# Reading a Helical Surface: A Nanobody Against uL29

How does a binder grip a helical surface on which acidic and amide side chains sit beside small nonpolar patches? Glu16, Glu19, Gln20 and Glu27 offer charge and hydrogen bonds, Ala17, Ala21 and Ala24 offer little but flat greasy surface, and a flexible start, Met1 and Asp2, lies close by. A binder has to satisfy both kinds of chemistry at once.

The target is the large ribosomal subunit protein uL29 from Saprospira, and the binder is a nanobody. Structures and outcomes alike are computed, not measured: each mutation's effect is inferred from how a structure prediction model scores the interface. Residues are numbered sequentially along each chain.

Target sequence: MDKIKATSMTDEQLREALEQAETALHEMVYQHNVSALARPSDLKLARKNIARIKTELRARELKQLEEAGDLKRDRIRARRKKK

Starting nanobody, the first template: QVQLVESGGGLVQVGGSLRLSCVVSGSISSSYIIGWYRQAPGKRREMVADIYDYFGDKYAGSVKGRFTISRDNAKKTSYLQMNNVKPEDTGVYYCRLWSRSSYWGQGTQVTVSS

Predicted starting complex, target first:
């Protein structure tokens, strides 16, 4: 499993990639528990990729909230300019 | 609902090449993992290669550098190119599709002869 480049992906691509990575991790954990066939490096990379995707999605969510807050502040500043 | 049909198996000489195909039919999600597995007589089924939409390819160590997995999403087909085959590559090769559920093909026999 390769390292994901989350910043270049759309929100839909990130959600698809997250589902895929979580499916792959679940499979690797199951195989490790029943047959010890999963390599530790594959487990670690899958977990890192999941974290990368979640961090990027969260960063995009926070940016949307910040932009909404900026719009509220802009309306307050517009009212103050009547001064 | 989902069916996987493997083809391209057969007899191949040591050092030779063979290309397996897996055609996916039916309704599937837009995001899935597809891979190839194999089982030799008296052994457990083992992963050969997996391909992801966003994470590249993964290979078993025993086939890395000799086998190449690919997919053609327009044709809903996965390919396994087997180069420089060895006697230990003999077995039944299965296509697998993994989404929320796991689907398997019926297998195609590959026999490596000297």
């Amino acid at each position: 499993m390769d390292k994901i480049k989350a910043t270049s992906m759309t929100d839909e691509q990130l959600r698809e990639a997250l589902e895929q990575a979580e499916t792959a991790l679940h499979e690797m954990v199951y195989q490790h528990n029943v047959s010890a066939l999963a390599r530790p490096s594959d487990l670690k990379l899958a977990r890192k990729n999941i974290a990368r995707i979640k961090t990027e999605l969260r960063a995009r969510e926070l940016k949307q909230l910040e932009e909404a807050g900026d719009l509220k502040r802009d309306r307050i500043r517009a009212r103050r300019k009547k001064k | 609902q989902v069916q996987l049909v493997e083809s391209g198996g057969g007899l191949v000489q040591v050092g030779g090449s063979l290309r397996l195909s897996c055609v996916v039919s039916g309704s599937i999600s837009s995001s899935y993992i597809i891979g190839w597995y194999r089982q030799a007589p008296g052994k457990r089924r083992e992963m050969v290669a997996d391909i992801y939409d966003y994470f590249g390819d993964k290979y078993a160590g025993s086939v890395k550098g000799r086998f190449t997995i690919s997919r053609d999403n327009a044709k809903k087909t996965s390919y396994l190119q087997m180069n420089n085959v060895k006697p230990e590559d003999t077995g039944v090769y299965y296509c697998r599709l993994w989404s929320r559920s796991s689907y398997w093909g019926q297998g195609t026999q590959v026999t490596v002869s000297s």

## Y52N

Problem: Tyr52 sits in the binder's CDR2. What happens when this broad aromatic becomes a small, polar asparagine?

Solution: Predicted binding is weaker, and the template stays. Tyr52 packs against the target's Met1, Gln20 and Ala24, whereas the model finds no reliable placement for Asn52. Asparagine probably has too little nonpolar surface to replace the ring.

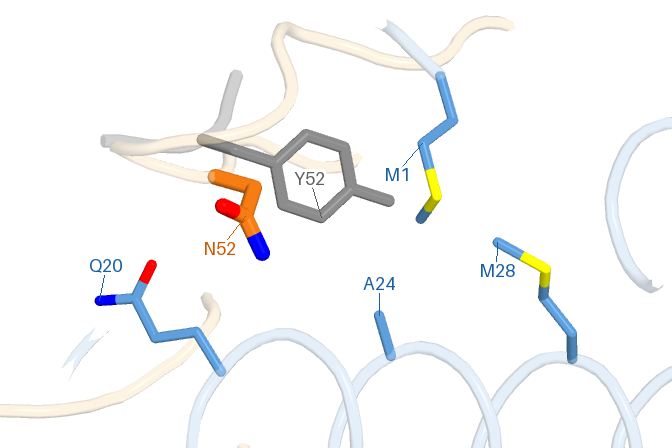
Close-up of Y52N near the target's Met1, Gln20, Ala24 and Met28, with the old side chain in gray, the new one in orange and target residues in blue. Here and below, any dashes link polar atoms that lie close in one sampled model; the text follows the consensus of the predictions, so the two can differ.

## K58R with W98I

Problem: This design changes CDR2 and CDR3 together: Lys58 becomes arginine, and Trp98 becomes isoleucine. Does the pair help?

Solution: Predicted affinity rises by a large margin, and both mutations enter the template. Lys58 makes a salt bridge with the target's Asp42; Arg58 keeps it and also packs on Met1, Met28 and Asp42, despite lying near the like-charged Arg39. Trp98 packs on Glu27, while Ile98 makes only light contact with Thr23 and Glu27. Arginine's larger surface may help, but the pair cannot be separated here.

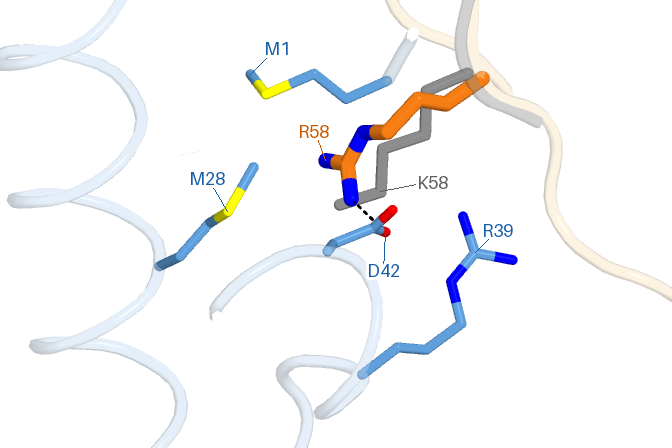
Close-up of K58R beside the target's Met1, Met28, Arg39 and Asp42.

## D53Y with R100Y

Problem: Asp53 in CDR2 and Arg100 in CDR3 both become tyrosine. Can two aromatics stand in for two charges?

Solution: This design comes out behind in the prediction, so neither mutation is kept. Asp53 holds the target's Gln20 through backbone and side-chain hydrogen bonds plus packing; Tyr53 retains only the backbone bond. At position 100, a salt bridge with Glu19 becomes a hydrogen bond. Losing that charge pairing may matter, but the two changes are not isolated.

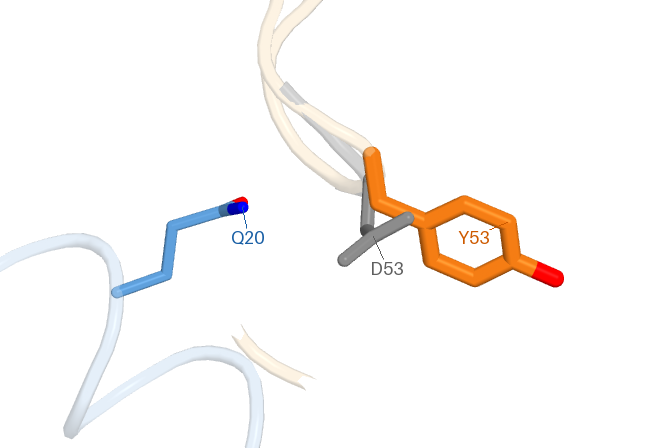
Close-up of D53Y beside the target's Gln20.

## D53N

Problem: Asparagine has nearly the same shape as aspartate but no charge. Does position 53 need the charge?

Solution: The prediction barely moves, and the template keeps Asp53. Asn53 preserves the backbone bond, the side-chain bond and the packing on the target's Gln20, although the binder's Ser31 loses its own hydrogen bond to that residue. Gln20 is neutral, so a charge is probably not essential for meeting it.

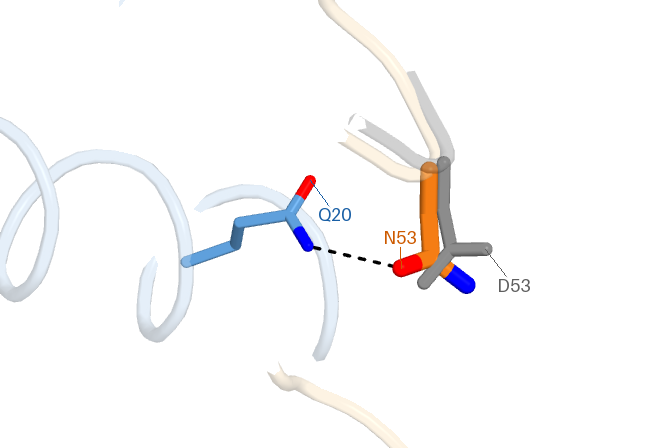
Close-up of D53N beside the target's Gln20.

## D53V with S99Q

Problem: Now Asp53 becomes nonpolar valine, while Ser99 in CDR3 becomes the longer glutamine. Does losing the polar group at 53 cost anything?

Solution: There is no real change in the score, and the template stands. Val53 keeps only its backbone hydrogen bond to the target's Gln20, and Gln99 touches Thr23 as lightly as Ser99 does. Nearby, Ser31 trades its side-chain bond to Gln20 for a backbone bond and packing there, plus a hydrogen bond to Glu19. These gains may offset the loss.

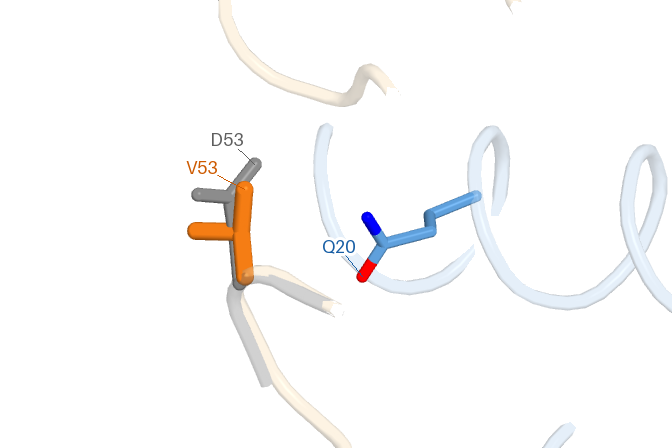
Close-up of D53V beside the target's Gln20.

## S99A

Problem: Ser99 loses its hydroxyl and becomes alanine. Is that polar group doing any work?

Solution: Predicted binding is about level, and Ser99 remains. Both side chains make only slight contact with the target's Thr23, so there is little to lose, though Asp53 no longer packs on Gln20 in this model.

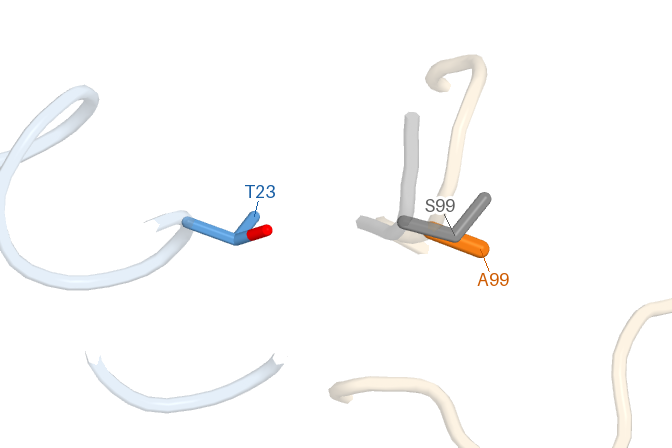
Close-up of S99A beside the target's Thr23.

## S31P

Problem: Ser31, in CDR1, becomes proline, which gives up a hydroxyl for a larger nonpolar surface. Which matters more here?

Solution: The mutation is superior by the score, and Pro31 joins the template. Ser31 packs on the target's Glu16 and hydrogen-bonds to Gln20; Pro31 gives up that bond but packs on Glu16, Glu19 and Gln20. The broader contact plausibly outweighs the lost bond, even with Asp53's packing on Gln20 gone.

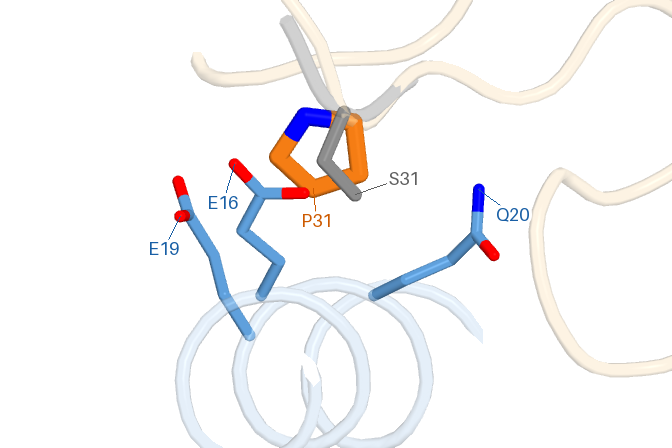
Close-up of S31P beside the target's Glu16, Glu19 and Gln20.

## P31Y with Y54S

Problem: An aromatic moves into CDR1 as one leaves CDR2: Pro31 becomes tyrosine, and Tyr54 becomes serine. Is the exchange even?

Solution: Predicted affinity falls steeply, and the template is unchanged. Tyr54 packs on the target's Met9, Gln13, Glu16 and Ala17, and hydrogen-bonds to Glu16 and, through its backbone, to Gln20. Neither Tyr31 nor Ser54 settles into a trustworthy position. Serine is too small to replace that packing, but the share owed to each mutation is unknown.

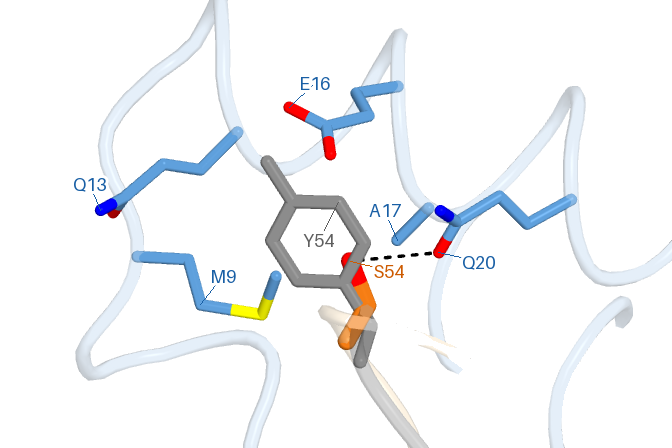
Close-up of Y54S near the target's Met9, Gln13, Glu16, Ala17 and Gln20.

## Y32N

Problem: Tyr32, also in CDR1, becomes asparagine. Does this loop rely on its ring?

Solution: The predicted effect is neutral, and Tyr32 stays. Its recorded contact is a backbone hydrogen bond to the target's Gln20, and Asn32 makes the same one. A bond from the backbone can survive a change of side chain, which fits the result.

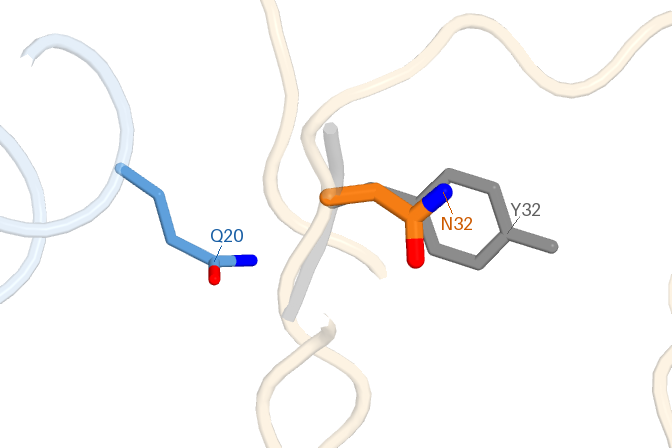
Close-up of Y32N beside the target's Gln20.

## G56Y

Problem: Gly56 in CDR2 has no side chain. Does filling the space with tyrosine add useful contact?

Solution: The predicted effect is negative, so glycine is retained. Gly56 only brushes the target's Asp2, while Tyr56 packs on it and adds a backbone hydrogen bond. However, neighboring Phe55 loses its backbone-to-backbone bond with Asp2. The bulky ring may disturb that neighbor, an exchange the score does not favor.

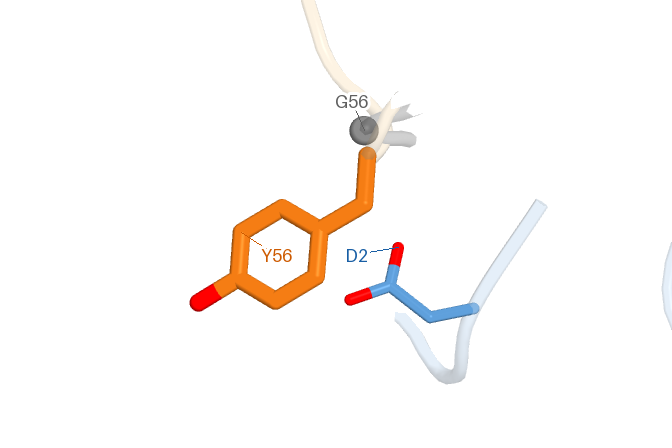
Close-up of G56Y beside the target's Asp2.

## Y54K

Problem: Tyr54 changes alone this time, to lysine. Can a long, positively charged chain work next to Glu16?

Solution: Predicted binding is far weaker, and Tyr54 remains. Despite the nearby acid, the model gives Lys54 no dependable pose, and the tyrosine's packing on the target's Met9, Gln13, Glu16 and Ala17 has no clear replacement. A flexible charged chain is probably a poor substitute for an aromatic ring here.

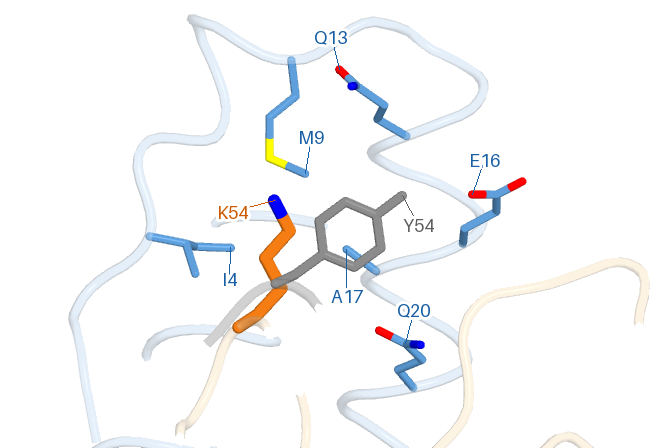
Close-up of Y54K near the target's Ile4, Met9, Gln13, Glu16, Ala17 and Gln20.

## F55W with I98H

Problem: Phe55 in CDR2 becomes the larger tryptophan, and Ile98 in CDR3 becomes histidine. Is more aromatic surface better?

Solution: This design falls far behind in the prediction, and neither mutation is kept. Trp55 nevertheless preserves Phe55's contacts with the target's Met1, Asp2, Ile4, Ala17, Gln20, Ala21 and Asn49, and adds Ile53. His98 packs on Thr23 instead of Glu27. The contacts do not explain so large a drop, nor say which mutation causes it.

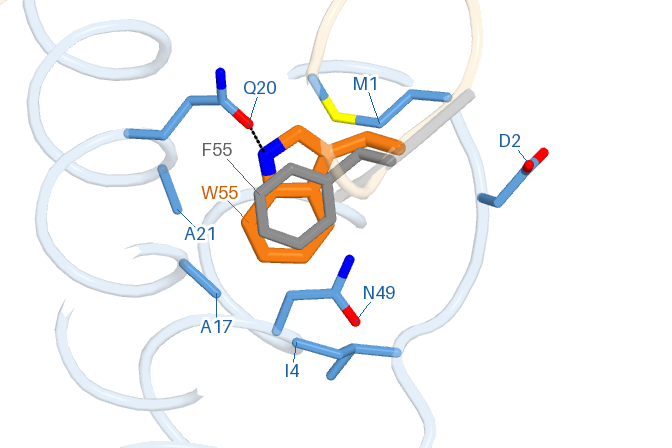
Close-up of F55W among the target's Met1, Asp2, Ile4, Ala17, Gln20, Ala21 and Asn49.

## D53S with R96T

Problem: Asp53 becomes serine, and Arg96 in CDR3 becomes threonine. Which contacts survive the loss of both charges?

Solution: The design is inferior by the score, and the template holds. Ser53 keeps both hydrogen bonds to the target's Gln20, but Thr96 has no steady contact where Arg96 forms a salt bridge with Glu27. That lost charge pairing is a plausible cause, though Pro31 also stops packing on Gln20 and the mutations are not tested apart.

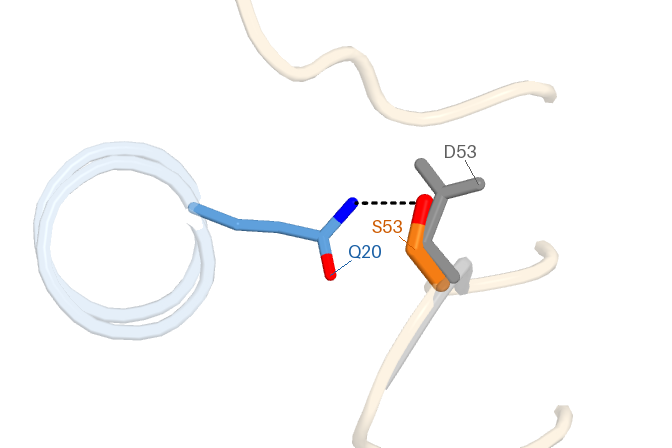
Close-up of D53S beside the target's Gln20.

## F55R with R58D

Problem: Two CDR2 positions change character: Phe55 becomes arginine, and Arg58 becomes aspartate. Can the site accept charge at 55 and reversed charge at 58?

Solution: Predicted affinity drops sharply, and both mutations are discarded. Neither new side chain has a confident placement. Arg55 would bring charge to a largely nonpolar pocket, and Asp58 would put a negative charge where Arg58 pairs with the target's Asp42. Either could hurt; their shares remain unresolved.

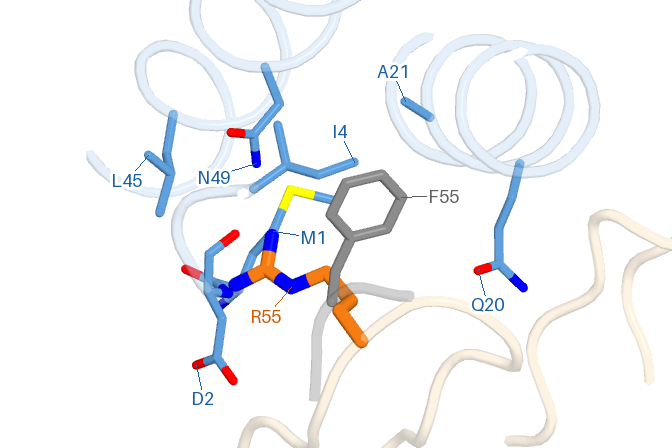
F55R laid onto the earlier design's pose, near the target's Met1, Asp2, Ile4, Gln20, Ala21, Leu45 and Asn49.

## D57T

Problem: Asp57 in CDR2 has no steady contact with the target. Does replacing it with neutral threonine matter?

Solution: It does: the mutation comes out ahead in the prediction, and Thr57 enters the template. Its backbone now hydrogen-bonds with the backbone of the target's Met1, while Ile33 packs on Thr23 and Arg58 on Met28. These added contacts may contribute, but they do not show why the threonine side chain itself would help.

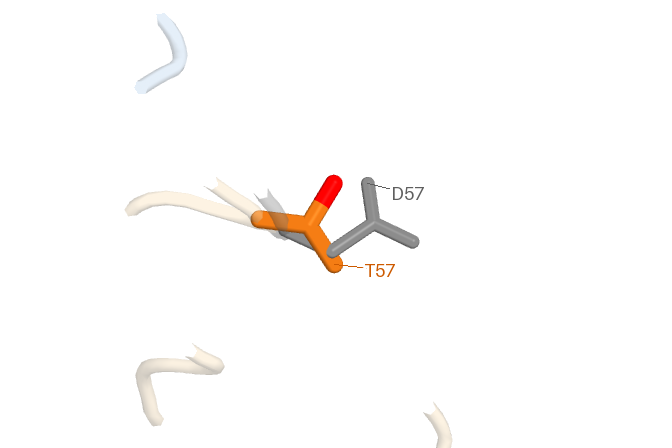
Close-up of D57T, where no target residue is close enough to be drawn.

## Y52Q with G56E

Problem: Tyr52 becomes glutamine, and Gly56 becomes glutamate. Can longer polar chains serve this part of CDR2?

Solution: Predicted binding is much weaker, and the template is untouched. Neither replacement finds a confident pose. Gln52 lacks the ring that packs on the target's Met1, Gln20 and Ala24, and Glu56 brings negative charge near Asp2. Both are reasonable suspects, but the design does not separate them.

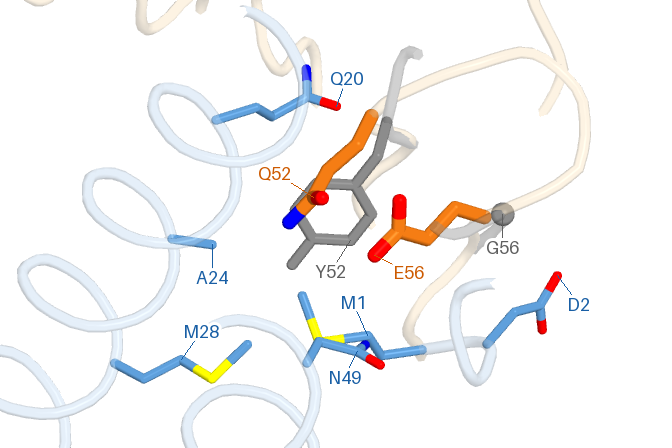
Y52Q and G56E laid onto the earlier design's pose, near the target's Met1, Asp2, Gln20, Ala24, Met28 and Asn49.

## D53K

Problem: Asp53 becomes lysine, reversing its charge. Does the acidic neighborhood reward the switch?

Solution: The score stays essentially flat, and Asp53 is retained. Lys53 gains a salt bridge with the target's Glu16 and keeps the backbone bond to Gln20, but loses the side-chain bond and packing there. The new charge pairing may roughly balance those losses.

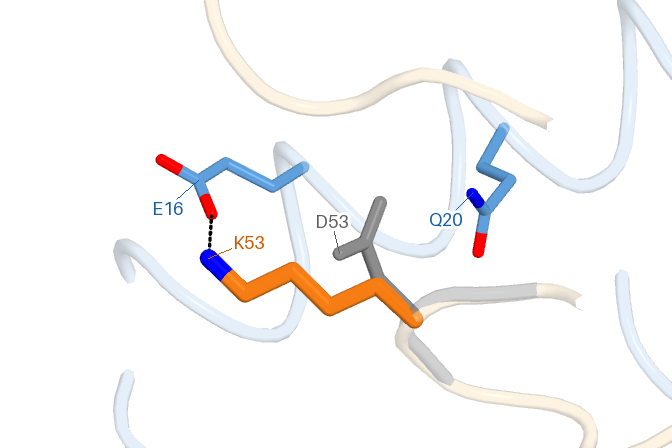
Close-up of D53K beside the target's Glu16 and Gln20.

## The final design

The best design overall is the template carrying S31P, K58R, D57T and W98I, and its predicted binding is far stronger than the starting nanobody's.

Final nanobody: QVQLVESGGGLVQVGGSLRLSCVVSGSISSPYIIGWYRQAPGKRREMVADIYDYFGTRYAGSVKGRFTISRDNAKKTSYLQMNNVKPEDTGVYYCRLISRSSYWGQGTQVTVSS

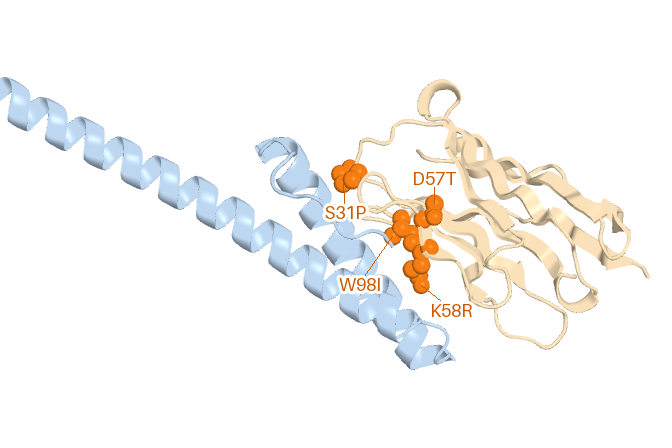
The whole final complex, with the target in pale blue, the binder in pale orange and the side chains that differ from the start as orange spheres.

## What this target wants from a binder

The predictions favor a CDR2 built around aromatics. Tyr54 has the clearest support, since lysine alone is far worse there. Tyr52 also appears to need its ring: asparagine alone is worse, and glutamine fails in a pair. Phe55 fills a mostly nonpolar pocket, but its replacements were tested only in pairs, so its exact preference is less certain.

Around that core, the predictions favor positive charge facing target acids: Arg58 toward Asp42, Arg96 toward Glu27 and Arg100 toward Glu19. Support for each comes from paired mutations, so it is suggestive rather than settled. Proline at 31 suits the surface of Glu16, Glu19 and Gln20, and threonine at 57 is preferred to aspartate for reasons the contacts leave open.

Position 53 is tolerant: asparagine and lysine alone change little, as does valine in a pair, while the poorer tyrosine and serine designs also alter a CDR3 arginine. Positions 32 and 99 are similarly relaxed in the changes tried. What to avoid is small or flexible polar chains in place of the CDR2 aromatics, and tyrosine at Gly56; glutamate there is also suspect, though seen only in a pair.